Scientist: The target is a YggU family protein from Blumeria: MFTTPYRKISAIKYIGNRILLQCQIKTGVAMVRSGIISVSDDQVKIGVIAQPRDSEANSEVCRVLSELFKCPMSDVEIVRGHKSRVKRLAIMQIGVKWGDNVEKITTEIRNKLEQAVNK

The starting nanobody, numbered sequentially along its chain, is: EVQLVESGGGLVQPGGSLRLSCAASDYNFRSFDVGWYRQAPGKGREFVAAITDSGSTSYADSVKGRFTISRDNSKNTVYLQMNSLRAEDTAVYYCAAISVKDITSDYWGQGTQVTVSS

Structure prediction before any mutation:
């Protein structure tokens, strides 16, 4: 039997169709620093080459995730924070299996993000 | 505060059907991704089906073609239609919901028992 437990901000959520990420975007990084910078309990930090207020920053964030998760750009969406360095990203994963156990799924997604750090 | 309540479970013969409901109190339920999971005794909780806030669906291979997930946002309710039930479908079924807009809103229901037995 489950009750409604206490909830706190988590970097990664997954309910079976898409991955939701809480991201912090660092703009103006060198190319070798672009991509996943770090993964903490409550944020995925992503570096992009685009400067602050550059219209390309949002596209670059989506491209980083599209390439990491091997999905089309159209499957990656900024669902909150279009004009903010703090953004929530959704990545459609229809037909992609992350496993059967809900607790392990989030761990496997985190592992994929962590493997991409500094790449 | 969002509360999820599952209903519609029960005892059914093999080949039978049940419709499970997951109801929510939140006026913003349309912005939630919702999924069904199940847990048989002594086993881990396994994915069954999910539906996004926009209506895209996914299913575990073991239930494809037999189960259909749907949503009625006017009633803040998600349904799982279960047809052609088998003994191995016996489990406690849980719904879970996460707000697409606010990922701190991750909710689970208390579960409803489904028993498939002759």
């Amino acid at each position: 039997m489950f009750t409604t437990p206490y909830r706190k901000i988590s970097a990664i959520k997954y309910i079976g169709n898409r991955i939701l990420l809480q991201c912090q975007i660092k703009t103006g990084v060198a190319m070798v620093r672009s991509g996943i910078i770090s993964v903490s309990d409550d944020q995925v930090k992503i570096g992009v080459i685009a400067q602050p207020r550059d219209s390309e920053a949002n596209s670059e964030v989506c491209r980083v995730l599209s390439e990491l998760f091997k999905c089309p750009m159209s499957d990656v969406e900024i669902v909150r924070g279009h004009k903010s360095r703090v953004k929530r990203l959704a990545i459609m994963q229809i037909g992609v299996k992350w496993g059967d156990n809900v607790e392990k799924i989030t761990t496997e997604i985190r592992n994929k993000l962590e493997q991409a750090v500094n790449k | 505060e969002v509360q999820l309540v599952e209903s519609g479970g029960g005892l059914v013969q093999p080949g039978g059907s049940l419709r499970l409901s997951c109801a929510a109190s939140d006026y913003n339920f349309r912005s939630f991704d919702v999924g069904w999971y199940r847990q048989a005794p002594g086993k881990g909780r396994e994915f069954v089906a999910a539906i996004t806030d926009s209506g895209s669906t996914s299913y575990a291979d073991s239930v494809k073609g037999r189960f259909t997930i749907s949503r009625d946002n006017s009633k803040n309710t998600v349904y799982l239609q279960m047809n052609s039930l088998r003994a191995e479908d016996t489990a406690v079924y849980y719904c879970a919901a996460i707000s697409v807009k606010d990922i701190t809103s991750d909710y689970w229901g208390q579960g409803t028992q489904v028993t498939v037995s002759s």

Colleague: All structures and binding outcomes here are computed, and none is measured.

Scientist: How does Lys101Asp + Asp102Ser, in the binder's CDR3, fare against the starting design?

Colleague: It is predicted to fare better, and becomes the working design. Lys101 has a backbone hydrogen bond with target Arg80, whereas Asp101 only grazes target Arg80 and Arg88. Position 102 brushes Arg88 either way. Elsewhere, binder Thr104 gains a backbone hydrogen bond with target Lys13, and binder Trp108 meets target Pro5. Trading a positive charge for a negative one near those arginines plausibly helps, though neither replacement is isolated.

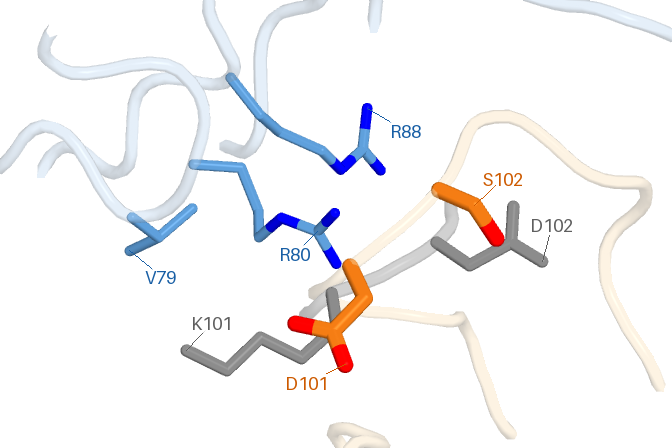
Lys101Asp + Asp102Ser, with old side chains gray, new ones orange, and target Val79, Arg80 and Arg88 blue. In every panel, a dashed line is a polar contact in that particular model; the text goes by what most predictions agree on, which may be fewer bonds.

Scientist: Is Asp53Phe + Ser105Phe a stronger binder than the working design?

Colleague: No, it is predicted to be far weaker, with no reliable placement on the target. Asp53 in CDR2 forms a salt bridge with target Arg18, which phenylalanine cannot supply. Ser105 in CDR3 skims target Arg7, Lys8, Ile9 and Lys13, where a ring might be awkward. The lost charge is a reasonable suspect, but either replacement could contribute.

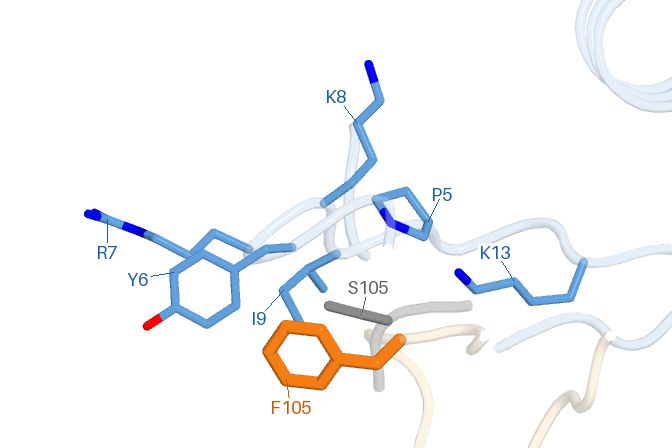
Ser105Phe overlaid on the earlier pose, near target Arg7, Lys8, Ile9 and Lys13.

Scientist: Would Ser54Thr + Ile98Val make it bind any differently?

Colleague: Yes, more strongly in the prediction, so both are carried forward. Position 54 in CDR2 has no consistent target contact either way. In CDR3, Ile98 rests against target Lys13, Ile15 and Leu20, and the shorter valine gives up Leu20. Meanwhile, binder Tyr37 gains a hydrogen bond to the target's Ile15 backbone, binder Ala50 meets target Asn17, and binder Asp53 forms a salt bridge with target Arg80. Perhaps a smaller side chain lets the surrounding surface settle closer, but the gain belongs to the pair.

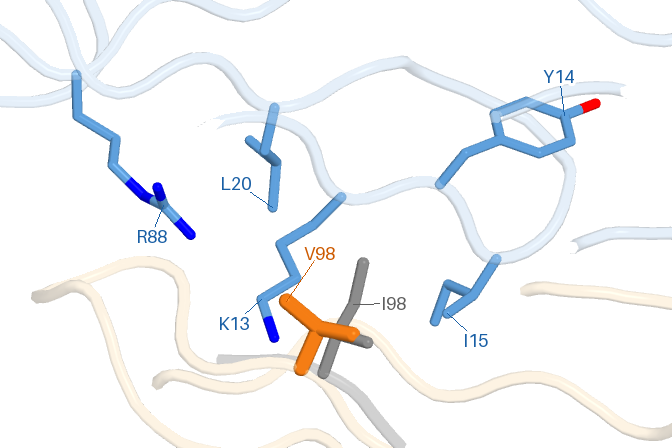
Ile98Val beside target Lys13, Ile15 and Leu20.

Scientist: Does Ser56Arg + Ile103Leu + Asp106Thr weaken or strengthen the grip?

Colleague: It strengthens the predicted grip, and all three join the working design. In CDR2, Ser56 hardly reaches target Asn17 and Met92, while Arg56 makes a backbone hydrogen bond with the former and packs against the latter. In CDR3, Ile103 lies against target Ile9, Ser10, Gln22 and Asp42. Leu103 instead bonds backbone to backbone with target Ser10 and nestles among Lys13, Leu20, Gln22 and Arg88. Thr106 surrenders the aspartate's salt bridge with target Lys13 and its packing against Tyr6. Better seating at 56 and 103 may outweigh that loss.

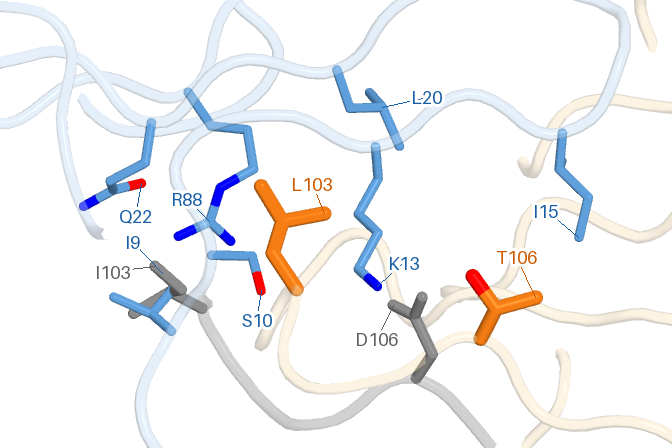
Ile103Leu + Asp106Thr with target Ser10, Lys13, Leu20, Gln22 and Arg88.

Scientist: How does Val34Ile + Ser105Thr compare with that working design?

Colleague: It fares worse in the prediction and is set aside. Val34 in CDR1 has no stable contact, and isoleucine just reaches target Ile15. Position 105 still grazes target Lys13. Despite some new contacts elsewhere, binder Thr52, Arg56 and Ser58 lose interactions with target Gly16 and Asn17, suggesting that the added bulk shifts CDR2 indirectly.

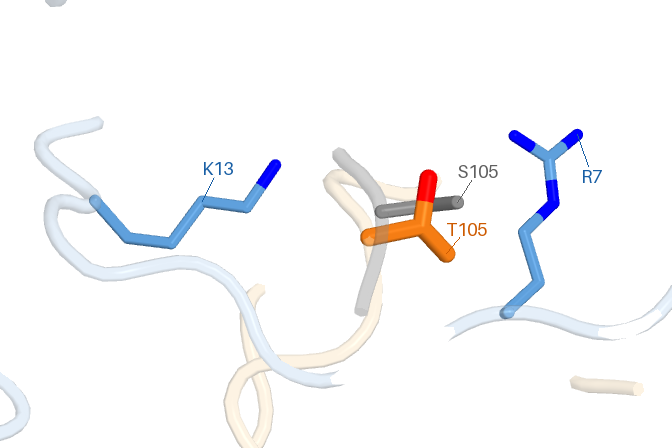
Ser105Thr near target Arg7 and Lys13.

Scientist: Does Val100Gln + Ser105Glu give a stronger binder?

Colleague: No, a much weaker one is predicted, and no dependable complex emerges. Val100 in CDR3 sits against target Leu20 and Val79 and has a backbone hydrogen bond with Arg88. Polar glutamine probably suits that hydrophobic patch poorly. Glutamate also adds charge where Ser105 only skims target Lys13, so the cause stays unresolved.

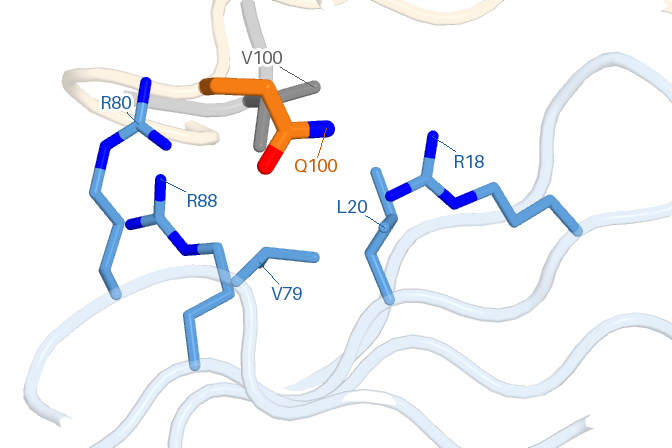
Val100Gln with target Leu20, Val79 and Arg88.

Scientist: Would Asp33Glu + Tyr59Leu change the binding?

Colleague: Yes, it is expected to be far weaker, with no trustworthy bound arrangement. Asp33 in CDR1 packs against target Ile15 and forms a salt bridge with Arg18. Glutamate keeps the charge but extends it by one carbon, which may spoil the geometry. Tyr59 in CDR2 has no regular target contact, though replacing it could affect the nanobody itself.

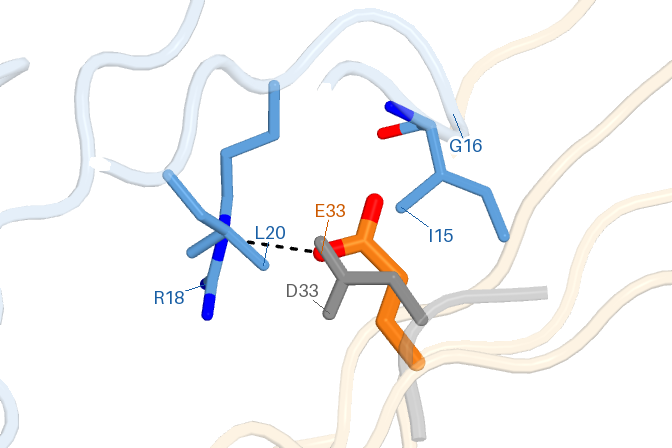
Asp33Glu beside target Ile15, Gly16 and Arg18.

Scientist: What does Tyr59Phe + Ser102Asn + Thr104Trp do to the grip?

Colleague: It greatly weakens the modelled grip. Position 59 remains out of steady contact, and Asn102 brushes target Arg88 much as serine does. In CDR3, Trp104 keeps threonine's packing against target Arg7 and adds Ile9. These contacts do not explain so large a drop.

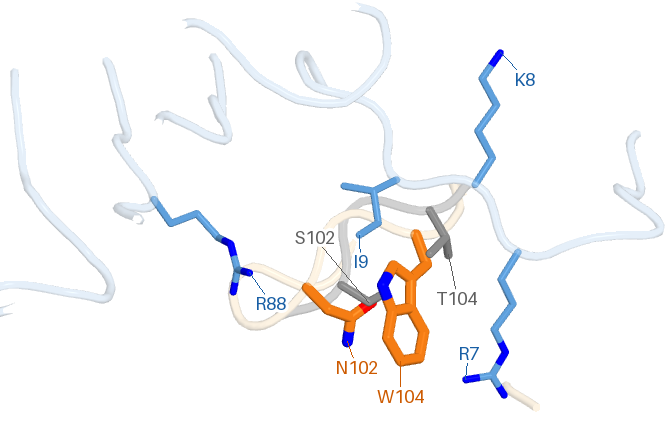
Ser102Asn + Thr104Trp near target Arg7, Ile9 and Arg88.

Scientist: How does Ser102Phe + Ser105Val fare?

Colleague: It is computed to fare worse. Phe102 keeps serine's glancing contact with target Ile9 and Arg88 and also grazes Phe2, while position 105 still only skims target Lys13. Both replacements add hydrophobic surface without finding firm packing, which may be the cost.

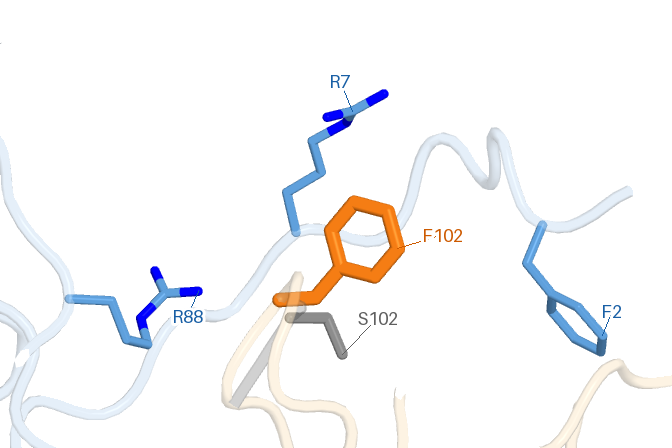
Ser102Phe with target Phe2, Arg7 and Arg88.

Scientist: Is Val98Gln + Val100Glu stronger than the working design?

Colleague: No, it is predicted to be far weaker, and its placement is uncertain. Val98 lies against target Lys13 and Ile15, and Val100 against target Leu20 and Val79. Burying an amide and a carboxylate on this largely nonpolar surface would strip them of water with little compensation, a likely problem even with target arginines nearby.

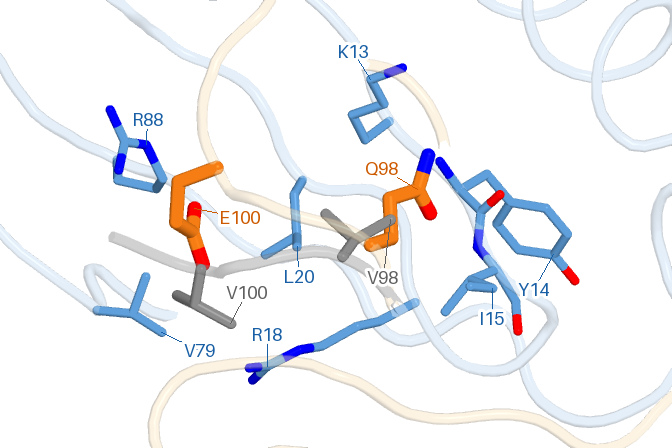
Val98Gln + Val100Glu overlaid on the earlier pose, with target Lys13, Ile15, Leu20 and Val79.

Scientist: Would Leu103Ile + Ser105Val bind any differently?

Colleague: Yes, far more weakly by prediction, with no convincing way to sit on the target. Leu103 supplies the backbone bond to target Ser10 and packing around Leu20 and Gln22, whereas Ser105 hardly engages. Isoleucine is the same size as leucine but branches nearer the backbone, as valine does, so the pair may bend CDR3 unfavorably.

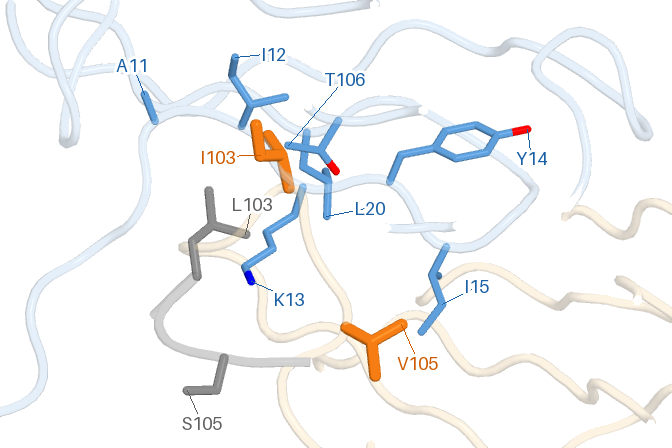
Leu103Ile + Ser105Val overlaid on the earlier pose, near target Lys13, Ile15 and Leu20.

Scientist: Does Thr52Lys + Ser105Thr + Thr106Val tighten or loosen the hold?

Colleague: It loosens the predicted hold sharply, leaving no reliable complex. Thr52 in CDR2 rests against target Asn17 and Arg18, so lysine would put a long, positive side chain beside an arginine. Ser105 and Thr106 touch the target only lightly. Crowding or repulsion at 52 is plausible, but cannot be separated from the other replacements.

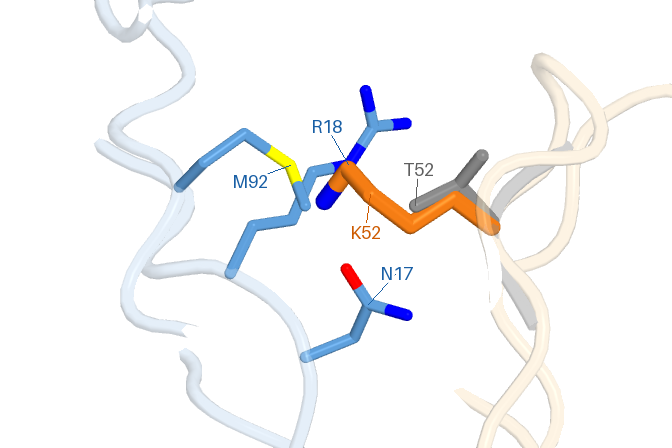
Thr52Lys overlaid on the earlier pose, with target Asn17, Arg18 and Met92.

Scientist: How does Ile51Met + Leu103Ile + Ser105Tyr compare?

Colleague: It is predicted to fare worse. Position 51 in CDR2 grazes target Asn17 either way, and Tyr105 finds new packing along target Tyr6, Arg7 and Lys8. Ile103, however, returns to target Ile9, Ser10, Gln22 and Asp42, without leucine's backbone bond to Ser10 or its contact with Leu20. That recurring arrangement suggests leucine fits better, although position 103 never changes alone.

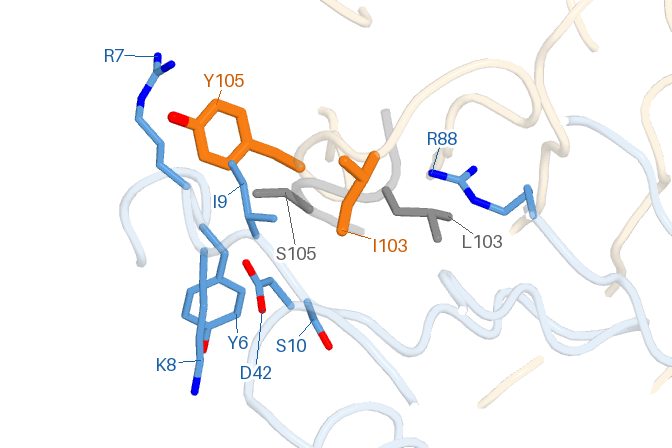
Leu103Ile + Ser105Tyr with target Tyr6, Arg7, Ile9, Ser10 and Asp42.

Scientist: Is Thr54Ser + Thr106Asp a stronger binder?

Colleague: No, it is modelled as weaker. Both replacements restore starting residues. Position 54 still has no steady partner, while Asp106 turns threonine's light touch on target Lys13 into packing and a salt bridge. The contacts do not account for the decline, but they show that regaining a salt bridge need not improve a design.

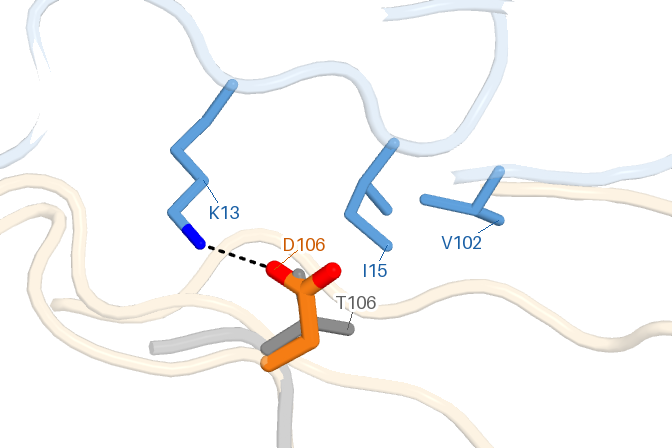
Thr106Asp near target Lys13, Ile15 and Val102.

Scientist: Would Ser58Tyr + Ser102Arg alter the binding?

Colleague: Yes, it is expected to be much weaker. Ser58 in CDR2 hydrogen-bonds to the target's Gly16 backbone and to Asn17. Tyrosine loses those bonds and leans on target Met92, while binder Thr52 and Arg56 also lose contacts with Asn17. The ring may pry CDR2 off this target loop. Arg102 merely brushes target Arg7, Ile9 and Arg88, where its positive charge could also hurt.

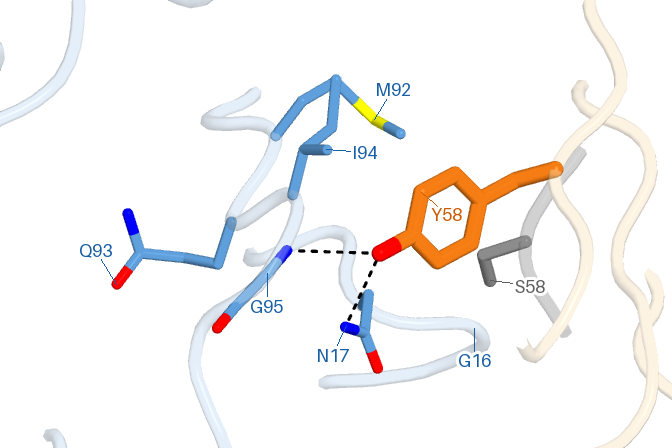
Ser58Tyr beside target Gly16, Asn17 and Met92.

Scientist: Does Ala97Met + Thr104Gln + Thr106Trp weaken or strengthen the grip?

Colleague: It weakens the computed grip severely, and the binder has no clear placement. In the working design, Ala97 and Thr106 lie at the edge of target Ile15, and Thr104 packs against target Arg7. All three CDR3 replacements are larger, so crowding is a possible explanation.

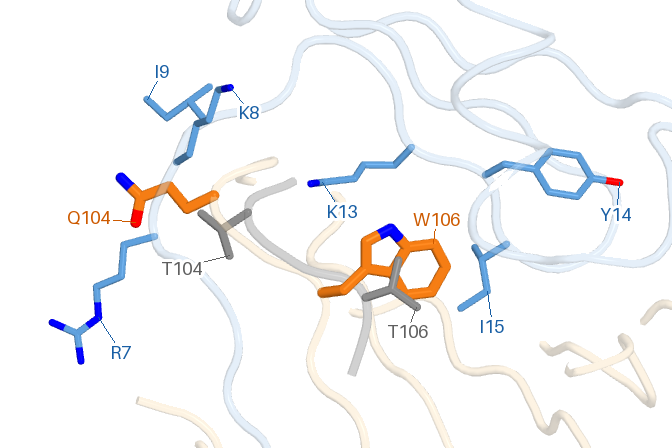
Thr104Gln + Thr106Trp with target Arg7, Lys13 and Ile15.

Scientist: How does Ser58Asn + Thr106Ser fare against the target?

Colleague: Worse, according to the prediction. Asn58 keeps the bond to the target's Gly16 backbone and packs against Asn17 and Ile94, but lacks serine's hydrogen bond to Asn17. Ser106, like threonine, makes only faint contact. Binder Arg56 also loses its bond with Asn17, and binder Leu103 leaves target Leu20. Even modest growth at 58 may disturb the fit.

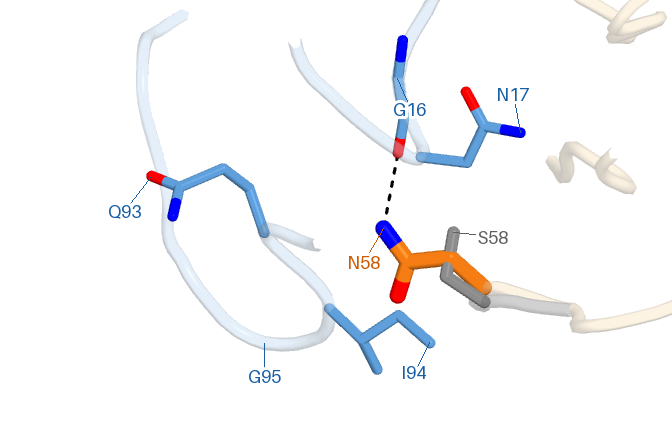
Ser58Asn near target Gly16, Asn17 and Ile94.

Scientist: Is Tyr59Thr + Ser105Gln stronger than the working design?

Colleague: No, it is predicted to be about equivalent, so the working design stays. Position 59 remains without a steady contact, Gln105 skims target Arg7 as well as Lys13, and binder Tyr37 gains packing against target Ile15. These peripheral positions appear to tolerate at least this polar pair.

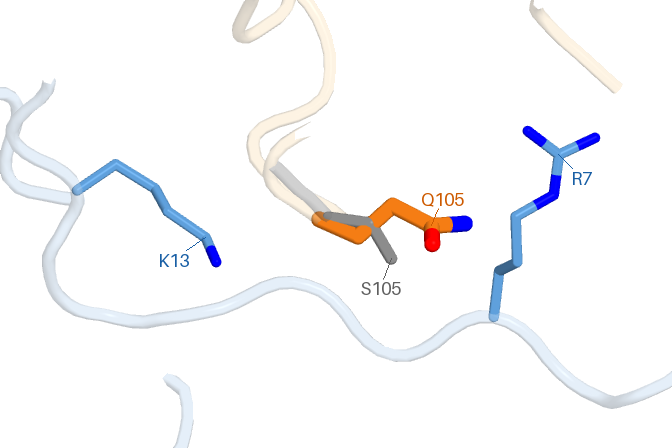
Ser105Gln beside target Arg7 and Lys13.

Scientist: Would Leu103Trp + Thr104Glu leave it binding any differently?

Colleague: Yes, far more weakly in the prediction. Trp103 keeps leucine's packing partners and spreads onto target Ile9, Ala11 and Leu21, though its hydrogen bond to Ser10 is no longer between backbones. Glu104 trades packing against target Arg7 for a backbone bond with Lys13. Despite gains elsewhere, binder Thr52 and Arg56 lose contacts with target Asn17. Accommodating the large ring may shift the nanobody at CDR2's expense, though glutamate could share the blame.

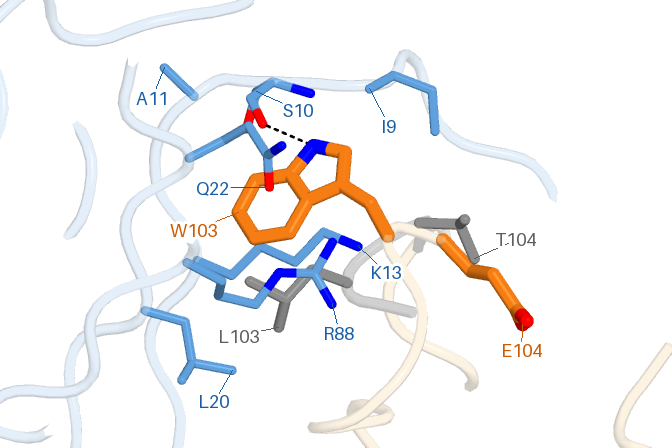
Leu103Trp + Thr104Glu with the old binder overlaid on the new pose, among target Ser10, Lys13, Leu20 and Gln22.

Scientist: Which design is best overall?

Colleague: The one carrying Ser54Thr + Ser56Arg + Ile98Val + Lys101Asp + Asp102Ser + Ile103Leu + Asp106Thr. It is predicted to bind far better than the start, with moderate confidence in its interface.

Its sequence is: EVQLVESGGGLVQPGGSLRLSCAASDYNFRSFDVGWYRQAPGKGREFVAAITDTGRTSYADSVKGRFTISRDNSKNTVYLQMNSLRAEDTAVYYCAAVSVDSLTSTYWGQGTQVTVSS

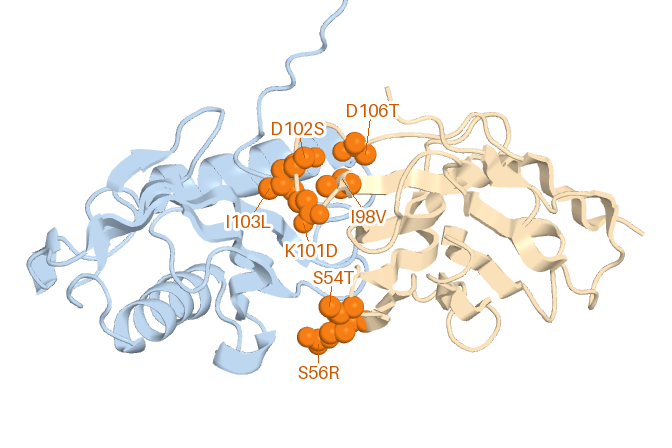
The whole final complex, with the target pale blue, the binder pale orange, and side chains that differ from the start as orange spheres.

Scientist: What does this target want from a binder?

Colleague: The predictions favor modest aliphatic side chains in CDR3: Val98 against target Lys13 and Ile15, Val100 against target Leu20 and Val79, and Leu103 against target Leu20 and Gln22, with its backbone bonded to Ser10. They favor aspartates facing the target's arginines. Binder Asp33 and Asp53 pair with Arg18, and in the final complex binder Asp101 pairs with Arg80.

They also favor a close CDR2 fit around target Gly16 and Asn17, using small residues at Ala50, Thr52 and Ser58, with Arg56 bonding to Asn17 and lying against target Met92. The framework contributes too, with binder Tyr37 and Trp108 against target Val102, and binder Glu46 and Phe47 at target Asp100.

Because the replacements come in groups, the cautions are inferences. Avoid polar residues at binder positions 98 and 100, isoleucine or tryptophan at 103, larger side chains at 52 and 58, and changes to the aspartates at 33 and 53. Extra hydrophobic bulk at 102 and 104 through 106 brings no predicted benefit in these designs, even where it adds contacts.